The target was a DUF4258 domain-containing protein, and the designs were variants of a helical minibinder of 92 residues.

Target sequence: MDPVILASARKHGIEDTDMLHAYRNPIRVFQADDLVMLIGADETGRLLEVGVVAGDGVEFIVHAMAARPRFLERP

Starting binder sequence: GAEEVLEEARKNARTKEEIKRYMKLLVREFFKMKSEKEMREFIRRIIKVFREKGLEQFGKLVIGALALAMMTDDLSEEEANNIVDFMMEIEK

In silico complex, binder last:
């Protein structure tokens, strides 16, 4: 099931298809309760940070932009 | 302040219109806060209030959006209010 993309996710100019590619192919996932931040590649191989909120069987992409270094650093 | 809005929401938020109103007041108080510690505590208290009232479903999207705002520093109060409006449209 495809996530719902909110206007707040689009404000940095990331195309929906690139958000979905990263969403489906994450390389890192930071999860707390119903909140997920994932790192994944867009269709050209650039890394995105994508913020997802899960609800009753529906996921919402509320944040997307080029991945910032703090999310790329090893633990 | 934030304590007063939490108490009023706990006592009075019953209808969808009231839930929407109190959620926007809570958003406003969240964006006045200056430290991440305050924000984290406030989010936990919002979750607890809505759970106690049996209204968890009406808060999940907005509460998650506030947590992302804190984590990313990339969501404005206006954007959070728009998410409240969206949440009230889709929740039944």
């Amino acid at each position: 099931m495809d996530p719902v993309i909110l206007a707040s996710a689009r404000k940095h100019g990331i195309e929906d298809t690139d958000m979905l590619h990263a969403y489906r192919n994450p390389i890192r996932v930071f999860q707390a309760d119903d909140l997920v931040m994932l790192i994944g590649a867009d269709e050209t191989g650039r890394l995105l940070e994508v913020g997802v909120v899960a609800g009753d069987g529906v996921e919402f992409i509320v944040h997307a932009m080029a991945a910032r270094p703090r999310f790329l650093e090893r633990p | 302040g934030a304590e007063e809005v939490l108490e009023e929401a706990r006592k009075n938020a019953r209808t969808k219109e009231e839930i929407k109103r109190y959620m926007k007041l809570l958003v406003r108080e969240f964006f006045k806060m200056k430290s991440e510690k305050e924000m984290r505590e406030f989010i936990r208290r919002i979750i607890k209030v809505f759970r106690e009232k049996g209204l968890e479903q009406f808060g999940k999207l907005v509460i998650g959006a506030l947590a992302l705002a804190m984590m990313t520093d990339d969501l404005s109060e206006e954007e959070a209010n728009n998410i409240v409006d969206f949440m009230m449209e889709i929740e039944k």

The site on the target spanned strands bearing the nonpolar residues Leu35, Met37, Val53, Val58, Phe60 and Val62. It also included acidic loop residues (Asp33, Asp34 and Asp56), a helix bearing Ala7, Ser8 and Lys11, and a stretch containing Arg68, Arg70 and Phe71. All structures and binding effects described here were computed, and none was measured.

Each mutant was made from and compared with the best design at that point, called the parent sequence.

## Mutant 1: Ile47Arg and Glu91Leu

Together, Ile47Arg and Glu91Leu were computed to be strongly favorable. Ile47, in binder helix 3, had made no steady contact, whereas arginine formed salt bridges with target Asp33 and Asp34. In helix 5, Glu91 had held a negative charge near target Asp56, and leucine instead packed against Asp56, Val58 and Phe60. Charge pairing, relief of repulsion and nonpolar packing could all have contributed, and the replacements were not tested apart. Both entered the parent sequence.

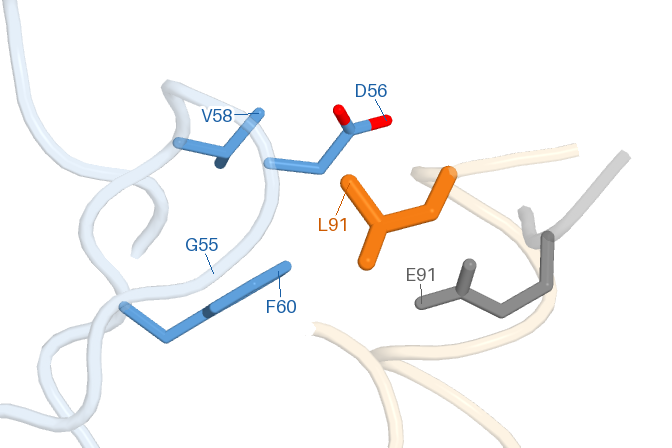
Glu91Leu, with the old side chain in gray, the new one in orange, and target Gly55, Asp56, Val58 and Phe60 in blue. These views use one predicted model apiece and draw its polar contacts as dashes; a bond that most other predictions lack is treated as absent in the text.

## Mutant 2: Leu68Lys

Leu68Lys, in binder helix 4, was computed to be strongly unfavorable. Leucine had rested against target Leu35, Val62 and His63, and with lysine the binder could not be placed reliably on the target. The likely cause was the cost of burying a charge on a largely nonpolar surface. Leu68 was retained.

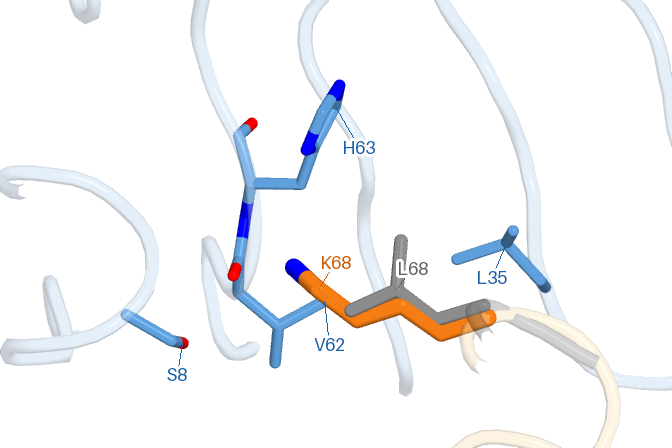
Leu68Lys laid onto the pose of the parent sequence, with target Ser8, Leu35, Val62 and His63.

## Mutant 3: Phe86Glu

A large favorable effect was computed for Phe86Glu, in binder helix 5. Phenylalanine had contacted target Val4 and Leu6, while glutamate lay against Leu6 and Ala7 and hydrogen-bonded to the Ala7 backbone. Target Ala7 sat at the start of a helix, where exposed backbone amides generally welcome a negative charge, so an acid plausibly suited this spot better than an aromatic ring. Glu86 was carried forward.

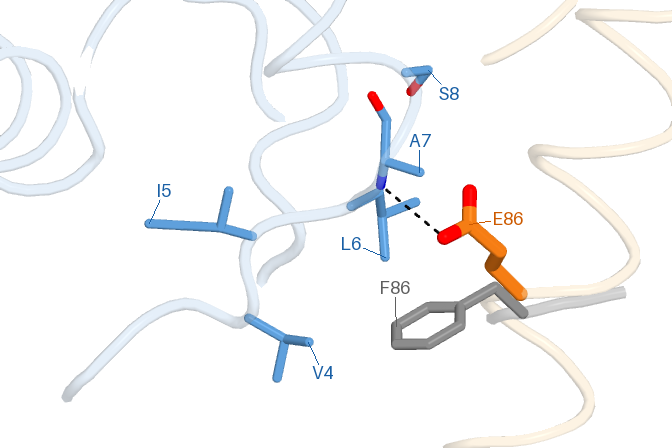
Phe86Glu beside target residues Val4 through Ser8.

## Mutant 4: Ile90Val

Ile90Val was computed to be neutral and was not kept. Both side chains reached from binder helix 5 to target Val4 and Phe60, suggesting that the extra carbon of isoleucine added little.

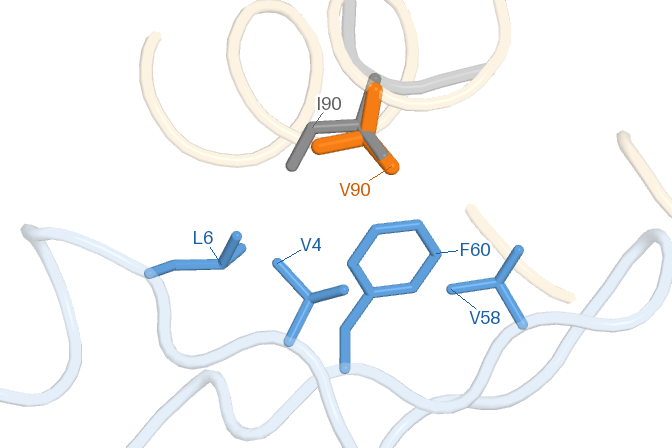
Ile90Val with target Val4, Leu6, Val58 and Phe60.

## Mutant 5: Asp74Gln

The loop replacement Asp74Gln left predicted binding about the same. Aspartate had made a salt bridge and a backbone hydrogen bond with target Lys11, plus a hydrogen bond to His12, whereas glutamine only grazed Lys11. Those polar contacts apparently gave little net benefit, perhaps because water competed for them. Asp74 stayed.

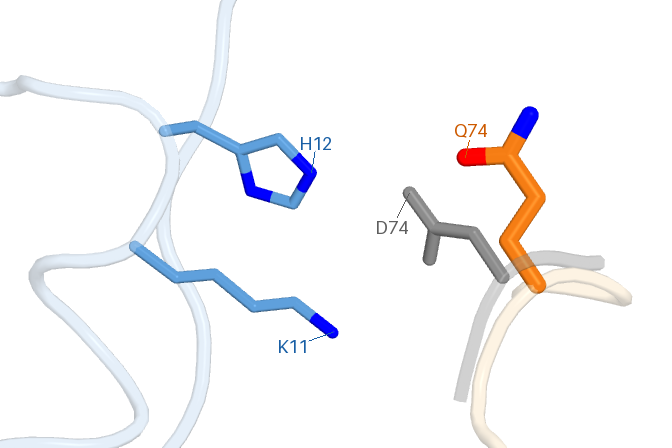
Asp74Gln near target Lys11 and His12.

## Mutant 6: Asp73Pro

Asp73Pro, in the same binder loop, was computed to be favorable and joined the parent sequence. Old and new residues alike only brushed target Arg68, and binder Asp74 lost its bonds to target Lys11 and His12, so the contacts did not explain the gain. Proline restricts the backbone and may have steadied the loop.

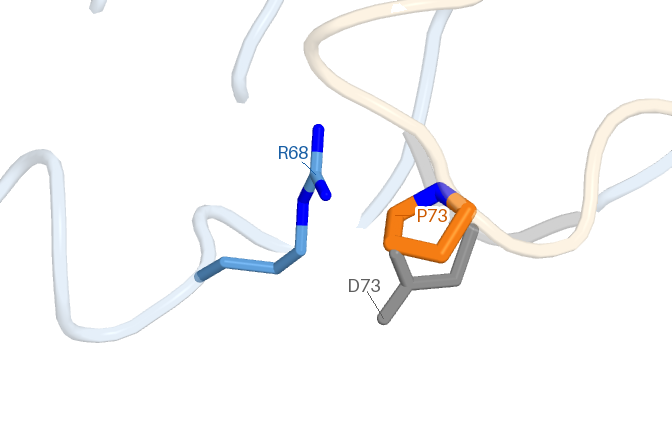
Asp73Pro near target Arg68.

## Mutant 7: Gln57Met

No appreciable change was computed for Gln57Met, in binder helix 4. Glutamine had contacted target Asp56 and hydrogen-bonded to its backbone. Methionine gave up that bond and lay along Gly55 and Asp56, apparently an even exchange, and was not adopted.

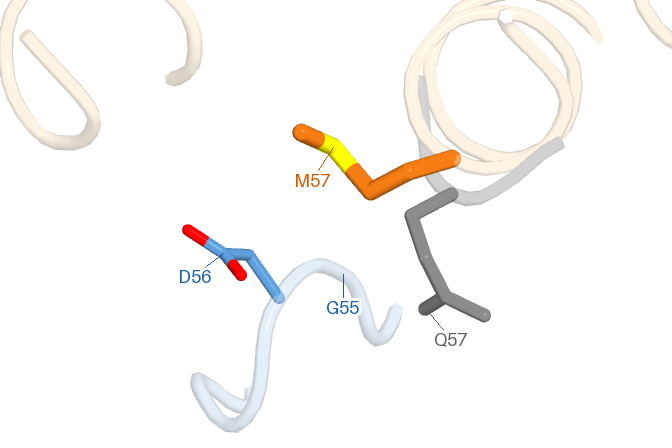
Gln57Met beside target Gly55 and Asp56.

## Mutant 8: Gly59Gln and Leu91Phe

The combination of Gly59Gln and Leu91Phe was computed to be unfavorable and was dropped. Binder Gly59, in helix 4, had no steady contact, and glutamine scarcely reached target Asp34. Phenylalanine at 91 met target Gly55 and Asp56 but lost the packing that leucine had made with Val58 and Phe60. Binder Gln57 also came away from target Asp56. A poorer fit of the ring was one possible cause, though neither replacement was isolated.

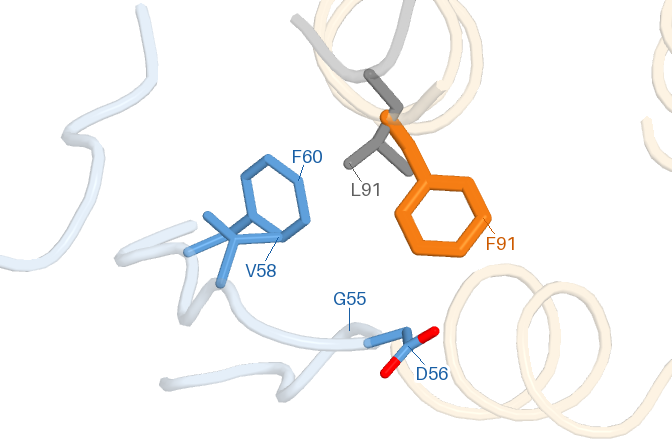
Leu91Phe with target Gly55, Asp56, Val58 and Phe60.

## Mutant 9: Phe58His and Lys60Trp

Phe58His with Lys60Trp, both in binder helix 4, gave an unfavorable computed result. Histidine lost the faint contact of Phe58 with target Asp56. Lys60 had touched only target Asp34, while tryptophan also spread over Val53, Ala54, Gly55, Asp56 and Phe60 and hydrogen-bonded to Asp56. Meanwhile, binder Gln57 lost target Asp56 and binder Leu61 lost target Gly55. The bulky ring may have displaced its neighbors, or removing Phe58 may have disturbed the binder's own packing. Neither replacement was kept.

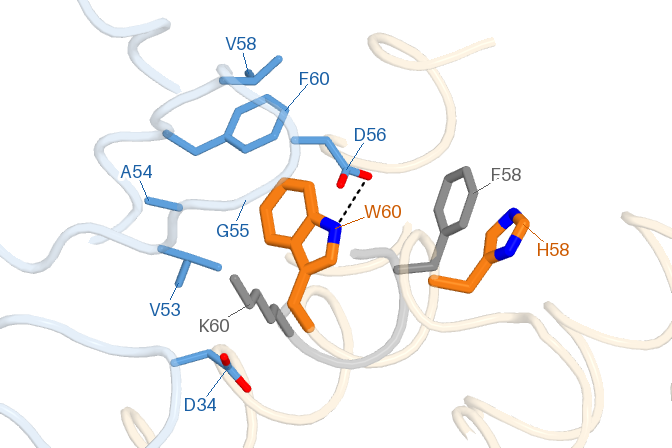
Lys60Trp and Phe58His with target Asp34, Val53 through Asp56, Val58 and Phe60.

## Mutant 10: Ile90Glu

Ile90Glu was computed to be neutral, leaving the parent sequence unchanged. Glutamate preserved the contacts with target Val4 and Phe60. Its tolerance suggested a partly exposed position, where the carbon stem could pack while the charge stayed in water.

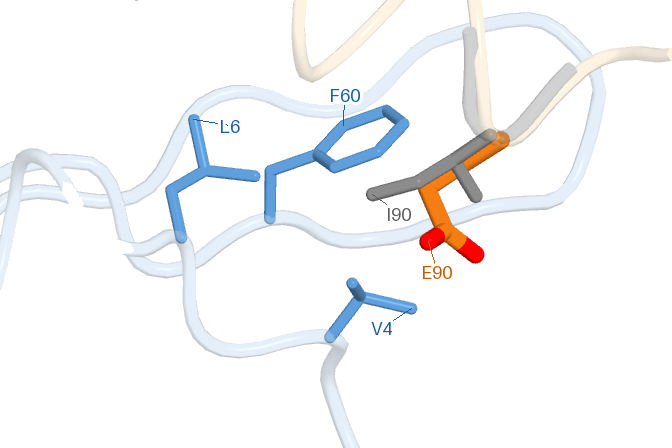
Ile90Glu with target Val4, Leu6 and Phe60.

## Mutant 11: Gly59Phe and Lys60Tyr

Introducing Gly59Phe and Lys60Tyr was computed to be strongly unfavorable, and both were set aside. Binder position 59 still made no steady contact, and tyrosine lay against target Asp34 as lysine had. Binder Gln57 lost its hydrogen bond to target Asp56, and binder Leu61 left target Gly55. These modest shifts did not account for so large a penalty, which might instead have reflected crowding within the binder.

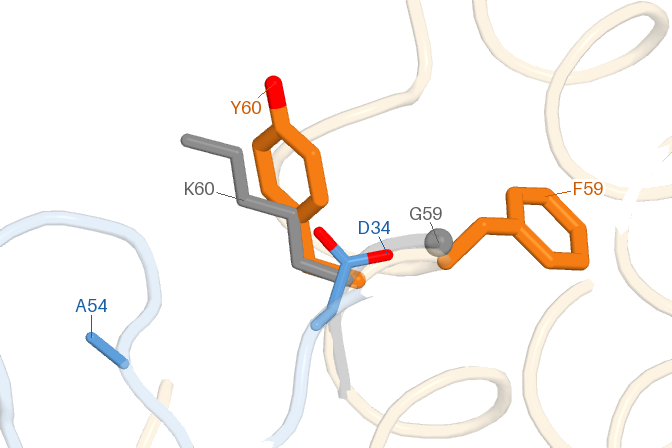
Lys60Tyr and Gly59Phe near target Asp34 and Ala54.

## Mutant 12: Ile83Leu

Predicted binding hardly moved with Ile83Leu, in binder helix 5. Leucine kept the contact with target Val62 and added one with Ser8. The two isomers appeared interchangeable here, and Ile83 remained.

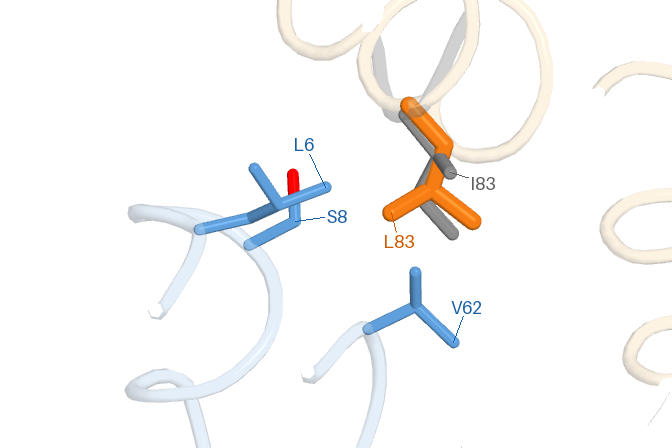
Ile83Leu with target Leu6, Ser8 and Val62.

## Mutant 13: Met71Ile

Met71Ile, at the end of binder helix 4, was computed to be neutral and was not retained. Packing shifted from target Met37 and Phe71 to Leu35, while the backbone hydrogen bond to target Arg68 persisted. One set of nonpolar contacts seemed to substitute for the other.

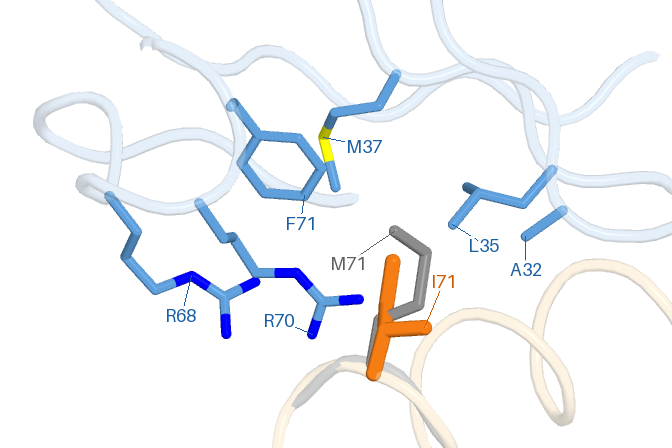
Met71Ile among target Ala32, Leu35, Met37, Arg68, Arg70 and Phe71.

## Mutant 14: Phe58Glu

The computed effect of Phe58Glu was negligible, so Phe58 stayed. A marginal contact with target Asp56 disappeared, and glutamate found no steady partner. The ring thus seemed dispensable, hinting that tryptophan had been the greater problem in mutant 9, although histidine was never tested alone.

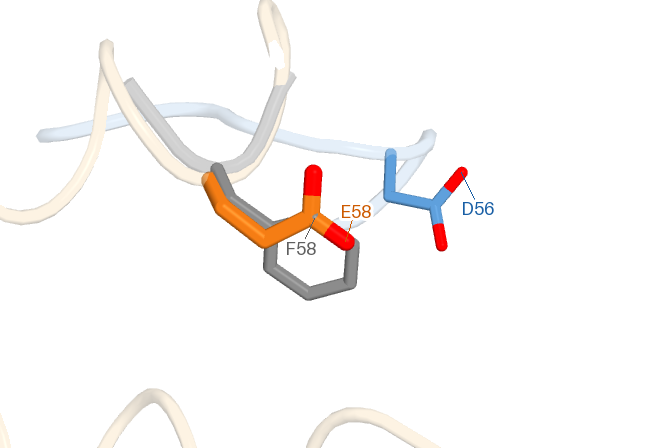
Phe58Glu near target Asp56.

## Mutant 15: Lys60Ser and Met71Glu

Lys60Ser and Met71Glu were jointly computed to be neutral and were not carried forward. Serine stayed against target Asp34 and added a hydrogen bond to it. Glutamate traded target Met37 and Phe71 for Ala32 and Leu35, kept the backbone bond to Arg68 and formed a salt bridge with Arg70. Losses elsewhere may have offset these gains: binder Arg47 no longer paired with target Asp33, and binder Gln57 lost its hydrogen bond to target Asp56.

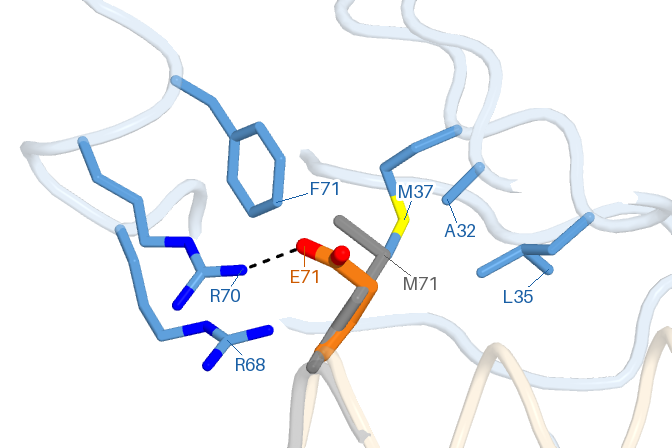
Met71Glu among target Ala32, Leu35, Met37, Arg68, Arg70 and Phe71.

## Mutant 16: Gln57Asn

Gln57Asn made no clear computed difference, and the parent sequence stood. The shorter amide still touched target Asp56 but no longer bonded to its backbone. As with methionine at this position, the hydrogen bond appeared unnecessary.

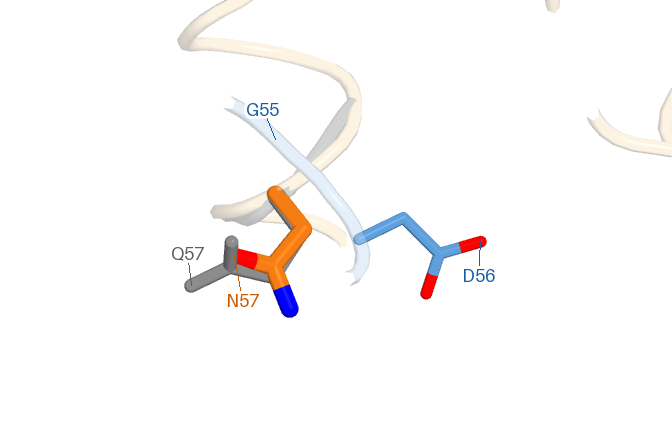
Gln57Asn beside target Gly55 and Asp56.

## Mutant 17: Glu86Asp

Glu86Asp was computed to be neutral. In the parent sequence, glutamate packed against target Leu6 and Ala7 and hydrogen-bonded to the backbones of Ala7 and Ser8 and to the Ser8 side chain. Aspartate kept only the Leu6 contact. The earlier gain at this position therefore probably owed more to negative charge, or to removing phenylalanine, than to particular hydrogen bonds. Glu86 was kept.

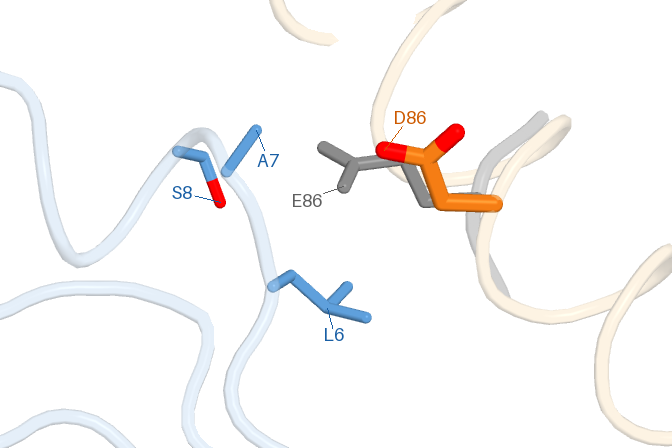
Glu86Asp beside target Leu6, Ala7 and Ser8.

## Mutant 18: Ile90Val

Ile90Val, now made in a parent sequence containing Pro73, was again computed to be neutral. Valine matched the contacts of isoleucine with target Val4 and Phe60 and was not adopted.

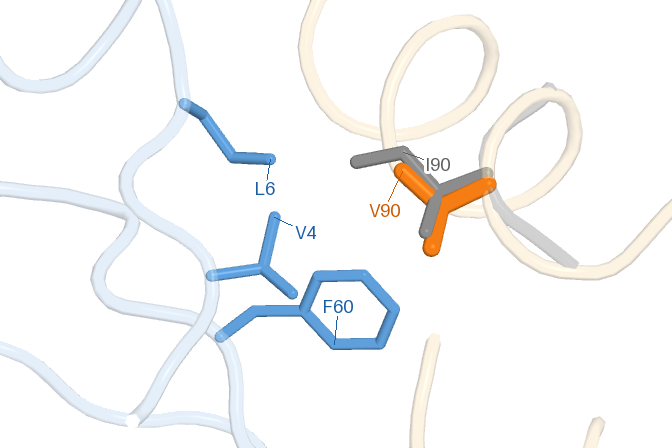
Ile90Val with target Val4, Leu6 and Phe60.

## Mutant 19: Ile63Lys and Ile90Met

Pairing Ile63Lys with Ile90Met was computed to be unfavorable, and neither was kept. Methionine preserved the contacts with target Val4 and Phe60. In binder helix 4, Ile63 had rested on target Asp34, and lysine added a salt bridge to it, but binder Arg47 lost its bridges to target Asp33 and Asp34. Given the tolerance of position 90, competition between the positive side chains was a plausible explanation, though the pair was not separated.

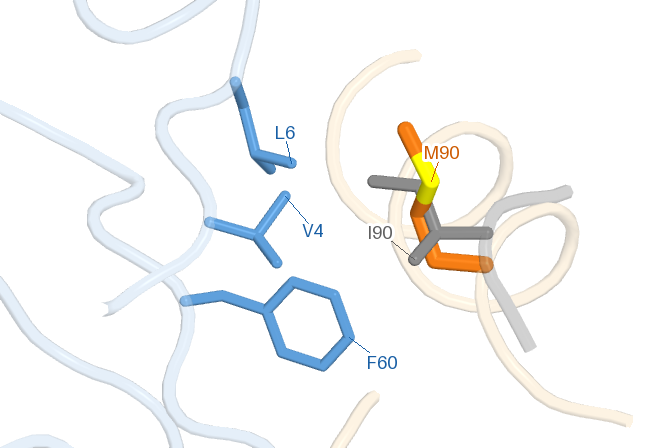
Ile90Met with target Val4, Leu6 and Phe60.

## The final design

The best design was mutant 6, which carried Ile47Arg, Asp73Pro, Phe86Glu and Glu91Leu. It was computed to be far more favorable than the start, and its interface was predicted with confidence.

Final binder sequence: GAEEVLEEARKNARTKEEIKRYMKLLVREFFKMKSEKEMREFIRRIRKVFREKGLEQFGKLVIGALALAMMTPDLSEEEANNIVDEMMEILK

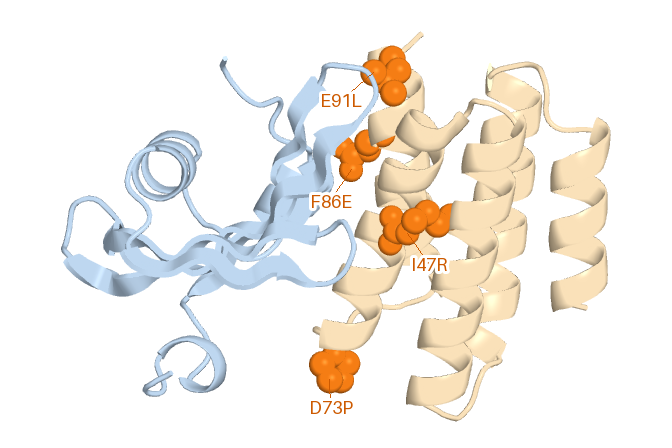
The whole final complex, with the target in pale blue, the binder in pale orange and the side chains that differ from the start as orange spheres.

## What the predictions favored

The predictions favored aliphatic side chains over the target's strands: binder Leu68 against target Leu35 and His63, and binder Leu91 against target Val58 and Phe60. Binder Leu61, Ile83 and Met87 completed that surface. Around it, they favored complementary charge, with an acid at binder position 86 near the helix beginning at target Ala7, and binder Arg47 facing target Asp33 and Asp34, although its benefit was seen only together with Leu91. Proline was preferred to aspartate at loop position 73.

Binder positions 57, 71, 74, 83 and 90 accepted alternatives without predicted gain, and extra contacts alone did not ensure improvement. The clearest single choice to avoid was lysine at 68. Evidence from paired replacements also argued against an acid at 91 beside target Asp56, bulky residues at 59, aromatic rings at 60 or 91, and a positive charge at 63 that could compete with Arg47.